Scientist: The target is the (S)-ureidoglycine aminohydrolase cupin domain-containing protein from Pseudomonadota.

Target sequence: MDVSSITDAFAPSGEPTQYRVSPEKLISGDPLHTLTPGFASPCGRFSTGIWESTPGCWHVAYTEAEYCEILAGISVITDLDGNRKTLRAGHRFVIPPGFRGTWEVVEHTRKIFVAYDEQPPE

Starting minibinder sequence: NRNRRLMSRKEIMEAVVRLVEKEGIVPFDFMSYRIRRRVQRRFENIRAEDVREVIKEVERDPKLDQNTKRKAKFILRFILKLAERRERQ

Predicted complex (target, then binder):
């Protein structure tokens, strides 16, 4: 195996796809999401990509660990107790599996992400 | 193997639209291993040819809005890759 097997982590592997959140998850605004898939491991437990959204707010629930780095914009993530974390360009963080709350895009937000599920198939 | 019988094109269409409209699955959810695995199991008995035709049917269906069409086609492309890989073995 040589260096030609080393790929750009966030080079698009498929067409960017635009969509809106499900109505039952929407809290406010009319956020338009764009997903650009990157790399996915053969087993499917490790994947990367670029995600972005226009302003709005919706419910989130994470079942896998997700590393994120904000490239542009302003977002606010809020937990079930109302504690908030403001996310800006340059912020790098991990959302742990089991996190529930809301994601608000205050200013059009673009991020890279890496998702990992350590649970074996069973 | 609970689903030994091949899914028809109509069944594939209905199942994918249900994932989008009733279960609220969006393209970002497919970055989750659990979601991909669940979809793999649900669509394990399909032919790639049928999936290709369902993609065309989704594109042309006047009753589906554009947001649903985009989400459904994303899922169908994932399913197509699985079926093609399986048929190559």
């Amino acid at each position: 195996m040589d260096v030609s097997s080393i790929t750009d982590a966030f080079a698009p592997s498929g067409e960017p796809t635009q969509y809106r959140v499900s109505p039952e998850k929407l809290i406010s605004g009319d956020p338009l999401h764009t997903l650009t898939p990157g790399f996915a491991s053969p087993c499917g437990r490790f994947s990367t990509g670029i995600w972005e959204s226009t302003p709005g707010c919706w419910h989130v629930a994470y079942t896998e660990a997700e590393y994120c780095e904000i490239l542009a914009g302003i977002s606010v993530i809020t937990d079930l107790d109302g504690n908030r974390k403001t996310l800006r360009a340059g912020h790098r963080f991990v959302i742990p599996p089991g996190f529930r709350g809301t994601w608000e895009v205050v200013e059009h937000t673009r991020k890279i992400f890496v998702a990992y599920d350590e649970q074996p198939p069973e | 193997n609970r689903n030994r019988r091949l899914m028809s094109r109509k069944e594939i269409m209905e199942a994918v639209v249900r994932l989008v409209e009733k279960e609220g699955i969006v393209p970002f959810d497919f970055m989750s291993y659990r979601i991909r695995r669940r979809v793999q199991r649900r669509f394990e008995n399909i032919r790639a040819e049928d999936v290709r035709e369902v993609i065309k049917e989704v594109e042309r269906d006047p009753k589906l809005d554009q947001n649903t069409k985009r989400k459904a086609k994303f899922i169908l492309r994932f399913i197509l890759k699985l079926a093609e890989r399986r048929e190559r073995q």

Colleague: All structures and effects on binding here are computed, not measured.

Scientist: The first round is R34A. Binder R34 forms a salt bridge with target D117 and a backbone hydrogen bond to target E64. How well does the variant bind?

Colleague: Probably less well than before, and it has no reliable predicted placement. Alanine cannot pair with D117, which likely explains the loss. The start remains the working design.

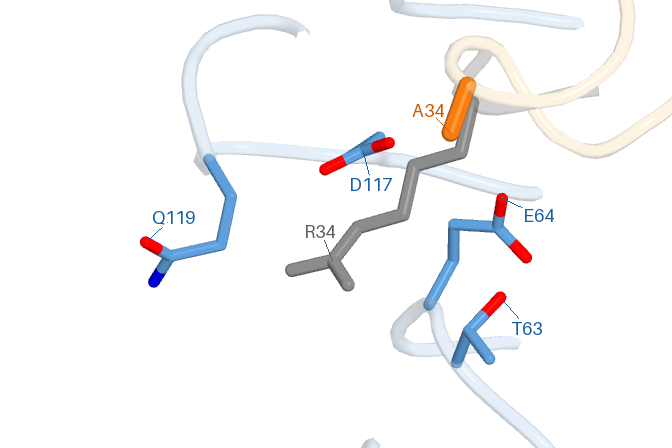
R34A near target E64, D117 and Q119, with the old side chain gray, the new one orange and target residues blue. Only one of the repeated predictions is pictured each time, with dashes for its possible hydrogen bonds; the description keeps to bonds found in a majority of the models.

Scientist: Binder F28, in helix 2, rests against target W51, E66 and F113. Is the binder worse after F28K?

Colleague: No, it is predicted to bind far better, so the swap is kept. Lysine still lies against W51 and F113 and adds a salt bridge to E66. Giving that acid a partner seems to outweigh the nearby positive charge of target K111.

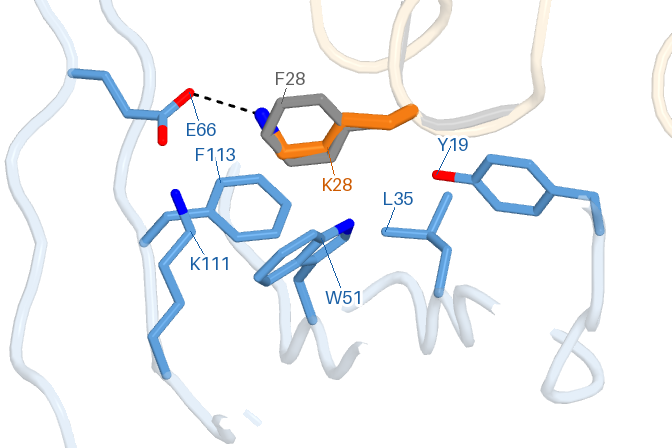
F28K among target W51, E66, K111 and F113.

Scientist: Would K28V, replacing that lysine between the target's aromatic rings and E66, make the binder better?

Colleague: Probably not; it looks far worse, with no dependable model of the complex. Valine is uncharged and probably too short to span the site. K28 stays.

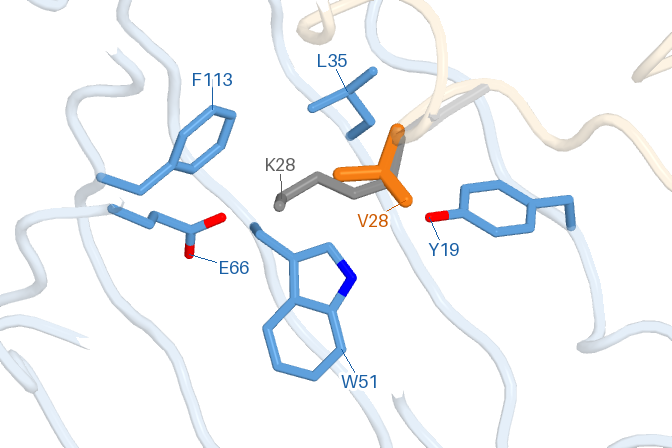
K28V beside target W51, E66 and F113.

Scientist: Binder M31, also in helix 2, touches target L35 and F113, and its backbone hydrogen-bonds to target S47. Would you expect M31W to loosen the hold?

Colleague: Yes, the predicted hold loosens greatly, so M31 stays. Tryptophan reaches more of the target, adding P37, T48 and A115, but binder K28 loses target W51, and binder Y33 loses its bond to target E64. The bulky ring may push its neighbours out of place.

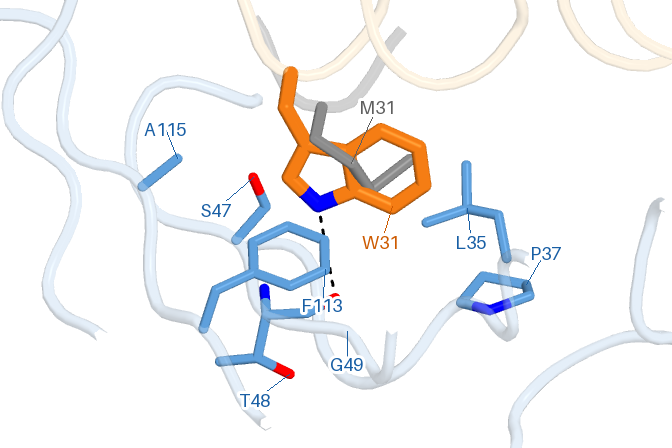
M31W with target L35, P37, S47, T48 and F113.

Scientist: Binder Q40, in helix 3, makes no lasting target contact. Does Q40A bind more tightly than the working design?

Colleague: No, about as tightly in the prediction, and it isn't adopted. Alanine doesn't engage the target either, so the amide appears dispensable.

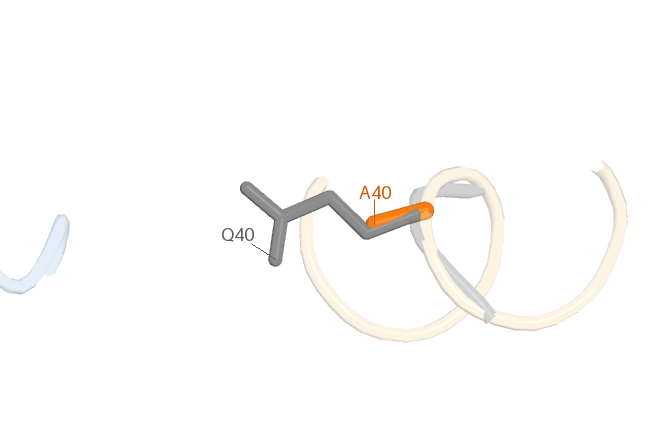
Q40A, with no target residue close enough to draw.

Scientist: The next round is P27D. This proline in binder helix 2 sits against target T17, Y19 and L35. How well does the binder do afterwards?

Colleague: It probably binds far less well, so P27 stays. The variant's placement is uncertain, but aspartate would put charge against a largely nonpolar patch and give up proline's rigidity, and either could hurt.

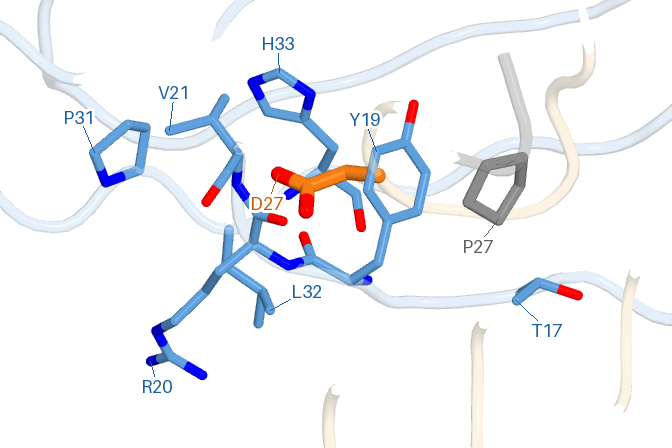
P27D laid onto the earlier design's pose, near target T17, Y19 and R20.

Scientist: Binder R70, in helix 5, leans on target Q18, close to target R20. Does R70N make a worse binder?

Colleague: No, it is expected to bind better, and it joins the working design. Asparagine hydrogen-bonds to the backbone of Q18. The gain may come from that bond, from ending the repulsion between two arginines, or both.

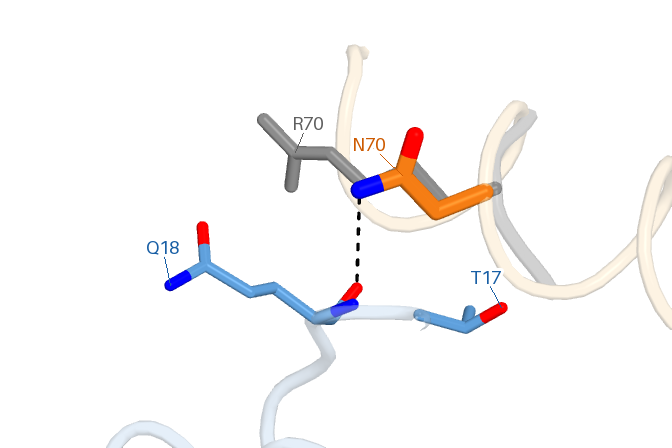
R70N beside target T17 and Q18.

Scientist: Binder F30 is in helix 2 but has no consistent contact with the target. Would F30L improve binding?

Colleague: Probably, yes, and it is carried forward. Leucine has no consistent contact either, while binder P27 stops touching target L35. The contacts don't explain this gain.

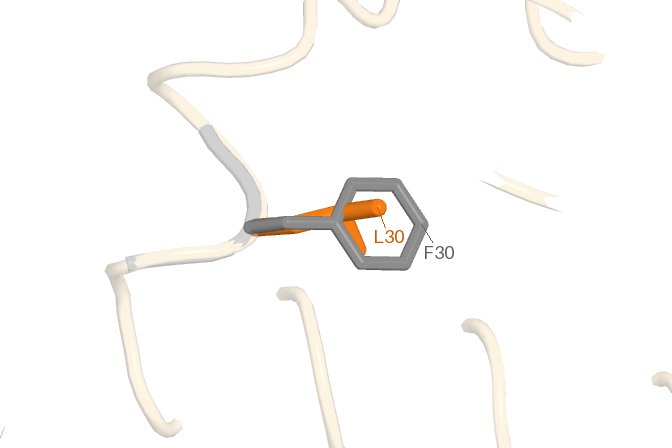
F30L, with no target residue near enough to show.

Scientist: Binder K81, in helix 5, only grazes target S13. Would K81I loosen the hold?

Colleague: No, the modelled hold is about the same, and K81 stays. Isoleucine loses that glancing contact, which apparently contributes little.

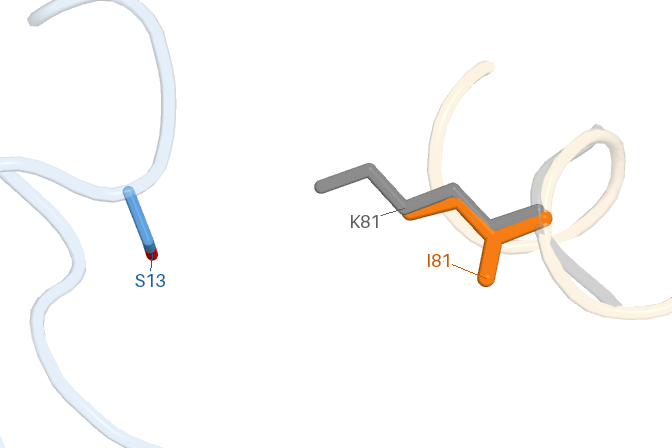
K81I near target S13.

Scientist: Binder F74, in the same helix, covers target T17, L35 and P37. Does F74H bind more tightly?

Colleague: No, less tightly by prediction, so F74 remains. Histidine touches T17 and hydrogen-bonds to it, but leaves L35 and P37. A polar bond seems a poor trade for covering those hydrophobic side chains.

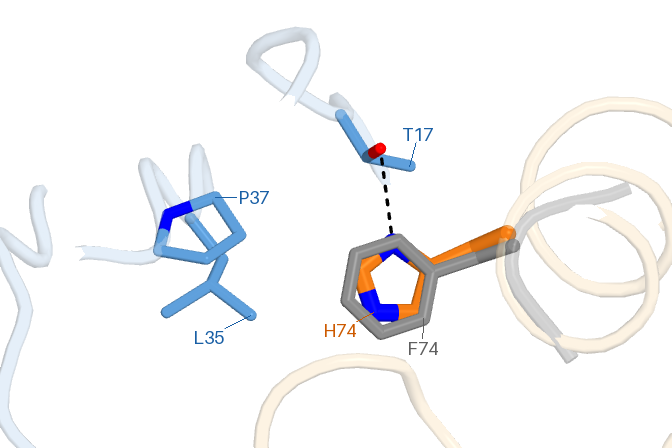
F74H against target T17, L35 and P37.

Scientist: This round returns to binder M31, lying on target L35 and F113. After M31F, how well does it bind?

Colleague: Probably about as well as before, so methionine stays. Phenylalanine keeps both contacts and also rests on target P37 and S47, without the backbone bond to S47. Binder K28 again loses target W51, so that loss alone is unlikely to explain the tryptophan result. There seems to be room for one ring but not a fused pair.

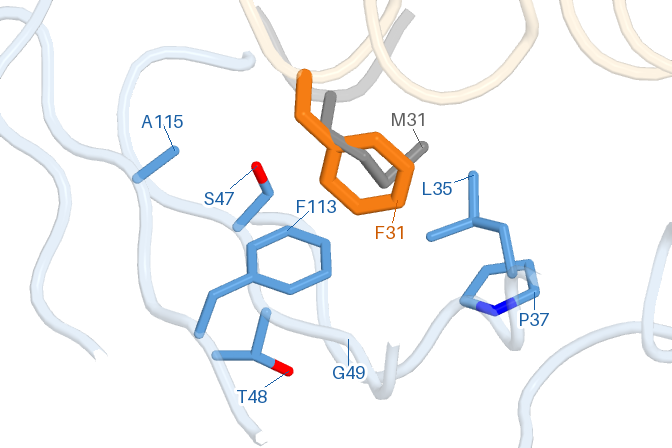
M31F with target L35, P37, S47 and F113.

Scientist: Binder R36, in helix 3, just brushes target A40, G44 and S47. Is R36L worse than the working design?

Colleague: Yes, it is predicted to bind far worse and is dropped. Leucine makes no stable contact, and the binder shifts. Its M31 loses target F113, its F74 loses target L35, and its Y33 loses the bond to target E64. Arginine may help set the binder's orientation despite touching so little.

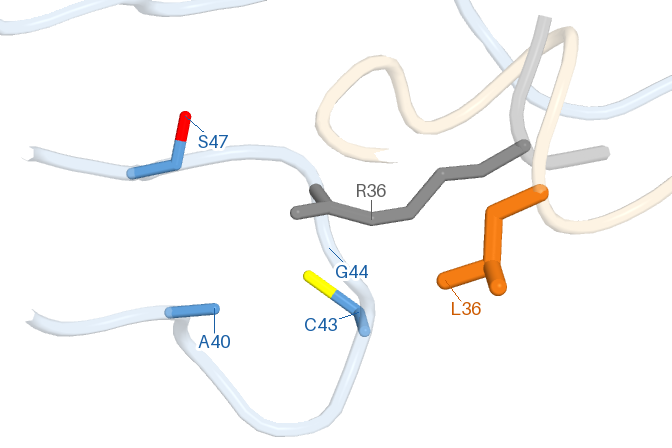
R36L near target A40, G44 and S47.

Scientist: Binder K28 still pairs with target E66 alongside target W51 and F113. Would K28L make the binder better?

Colleague: Probably not; it looks worse, and lysine stays. Leucine keeps both aromatic contacts but has no salt bridge. Phenylalanine, valine and leucine all trail lysine, which points to charge as the missing ingredient.

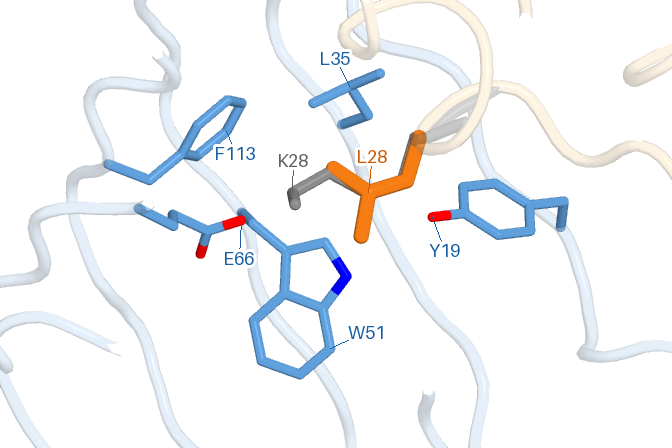
K28L among target W51, E66 and F113.

Scientist: Binder K71, in helix 5, lies along target Y19 and hydrogen-bonds to the backbone of target R20. Would you expect K71I to weaken the grip?

Colleague: No, the computed grip is essentially unchanged, and the swap isn't kept. Isoleucine loses the bond but still meets Y19, suggesting that nonpolar contact is enough here.

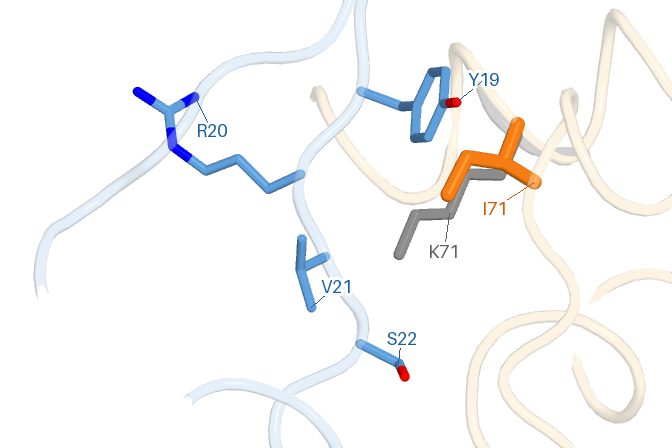
K71I beside target Y19 and R20.

Scientist: Binder S32, in a loop, lightly contacts target T63 and E64. Does S32H bind more tightly?

Colleague: No, it is expected to bind about as tightly, so S32 stays. Histidine settles against target Y62, E64 and A115 and hydrogen-bonds to target E66. The cost of stripping water from these polar groups may cancel the added contacts.

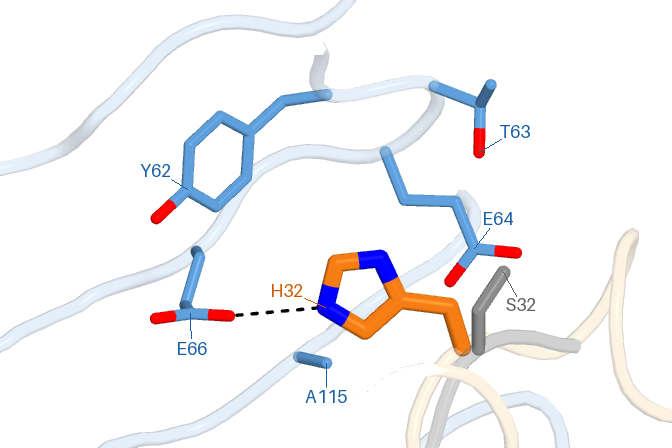
S32H with target Y62, E64, E66 and A115.

Scientist: Binder E57, in helix 4, has no regular partner on the target. How is binding after E57M?

Colleague: Probably much as before, and E57 remains. Methionine finds no partner either. Binder K28 loses target W51 and binder Y33 its bond to target E64, apparently at little cost.

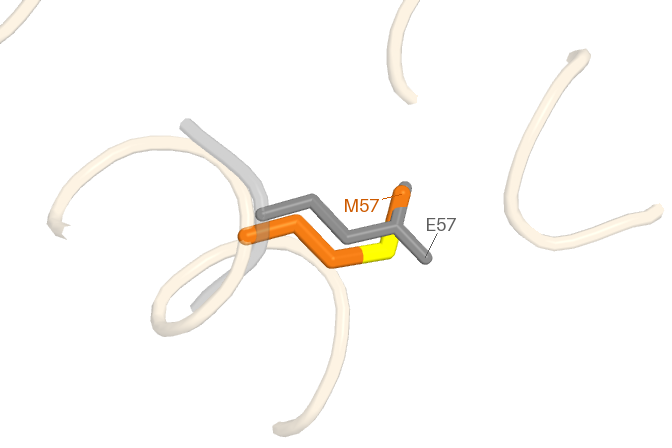
E57M, with no target residue within drawing range.

Scientist: Binder Y33, in helix 3, spreads over target G44, R45 and D117, with that backbone bond to E64. Is the binder worse after Y33T?

Colleague: Yes, predicted binding is worse, so tyrosine stays. Threonine keeps the E64 bond and D117 contact and hydrogen-bonds to the G44 backbone, but no longer covers G44 and R45. The ring's broad surface is probably what it lacks.

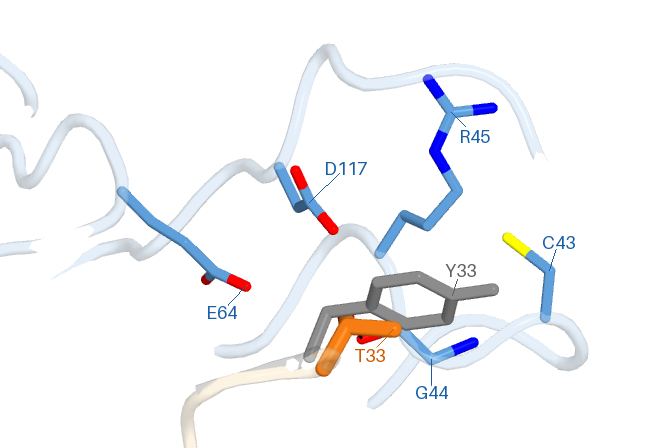
Y33T near target G44, R45, E64 and D117.

Scientist: Binder I25, in a loop, makes no persistent target contact. Would I25L help?

Colleague: Probably not; binding looks unchanged, and I25 stays. Leucine also lacks a lasting contact, and the two similar side chains seem interchangeable here.

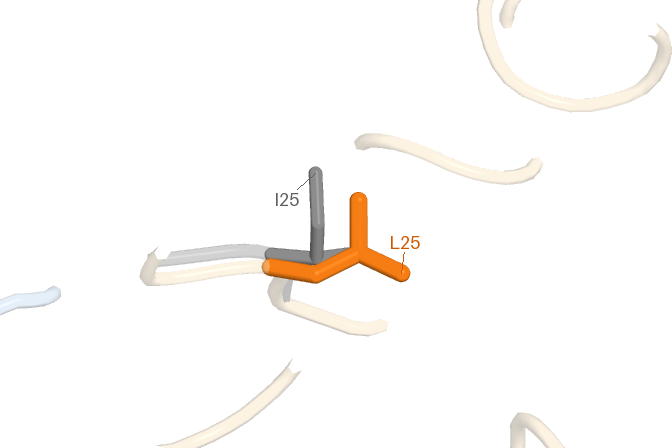
I25L, with no target residue close enough to include.

Scientist: Which design comes out best overall?

Colleague: The one carrying F28K, F30L and R70N. It is predicted to bind far better than the start, with a confidently modelled interface.

Final sequence: NRNRRLMSRKEIMEAVVRLVEKEGIVPKDLMSYRIRRRVQRRFENIRAEDVREVIKEVERDPKLDQNTKNKAKFILRFILKLAERRERQ

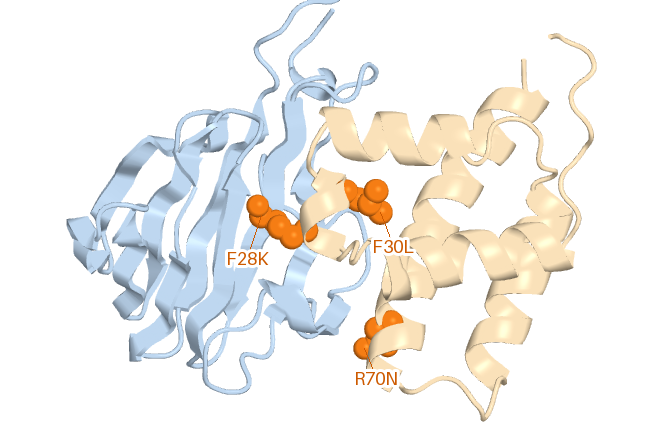
The final complex, with the target pale blue, the binder pale orange and the side chains from F28K, F30L and R70N as orange spheres.

Scientist: So what does this target want from a binder?

Colleague: In binder helix 2, the predictions favor lysine at 28, which pairs with target E66 while lying against target W51 and F113. They favor proline at 27 against target Y19, and methionine or phenylalanine at 31 over target L35 and F113. Leucine is preferred to phenylalanine at 30, for reasons the contacts don't reveal.

In helix 3, they favor a broad aromatic at 33 over target G44 and R45, arginine at 34 for target D117, and arginine at 36, perhaps for orientation. In helix 5, they favor neutral, polar asparagine at 70 for the backbone of target Q18, a side chain at 71 that can rest on target Y19, and a hydrophobic ring at 74 over target L35 and P37.

On the binder, they argue against an acid at 27, purely hydrophobic residues at 28, tryptophan at 31, histidine at 74, shortening 33, 34 or 36, and probably positive charge at 70. Extra contacts alone, as at 31 and 32, bring no predicted gain.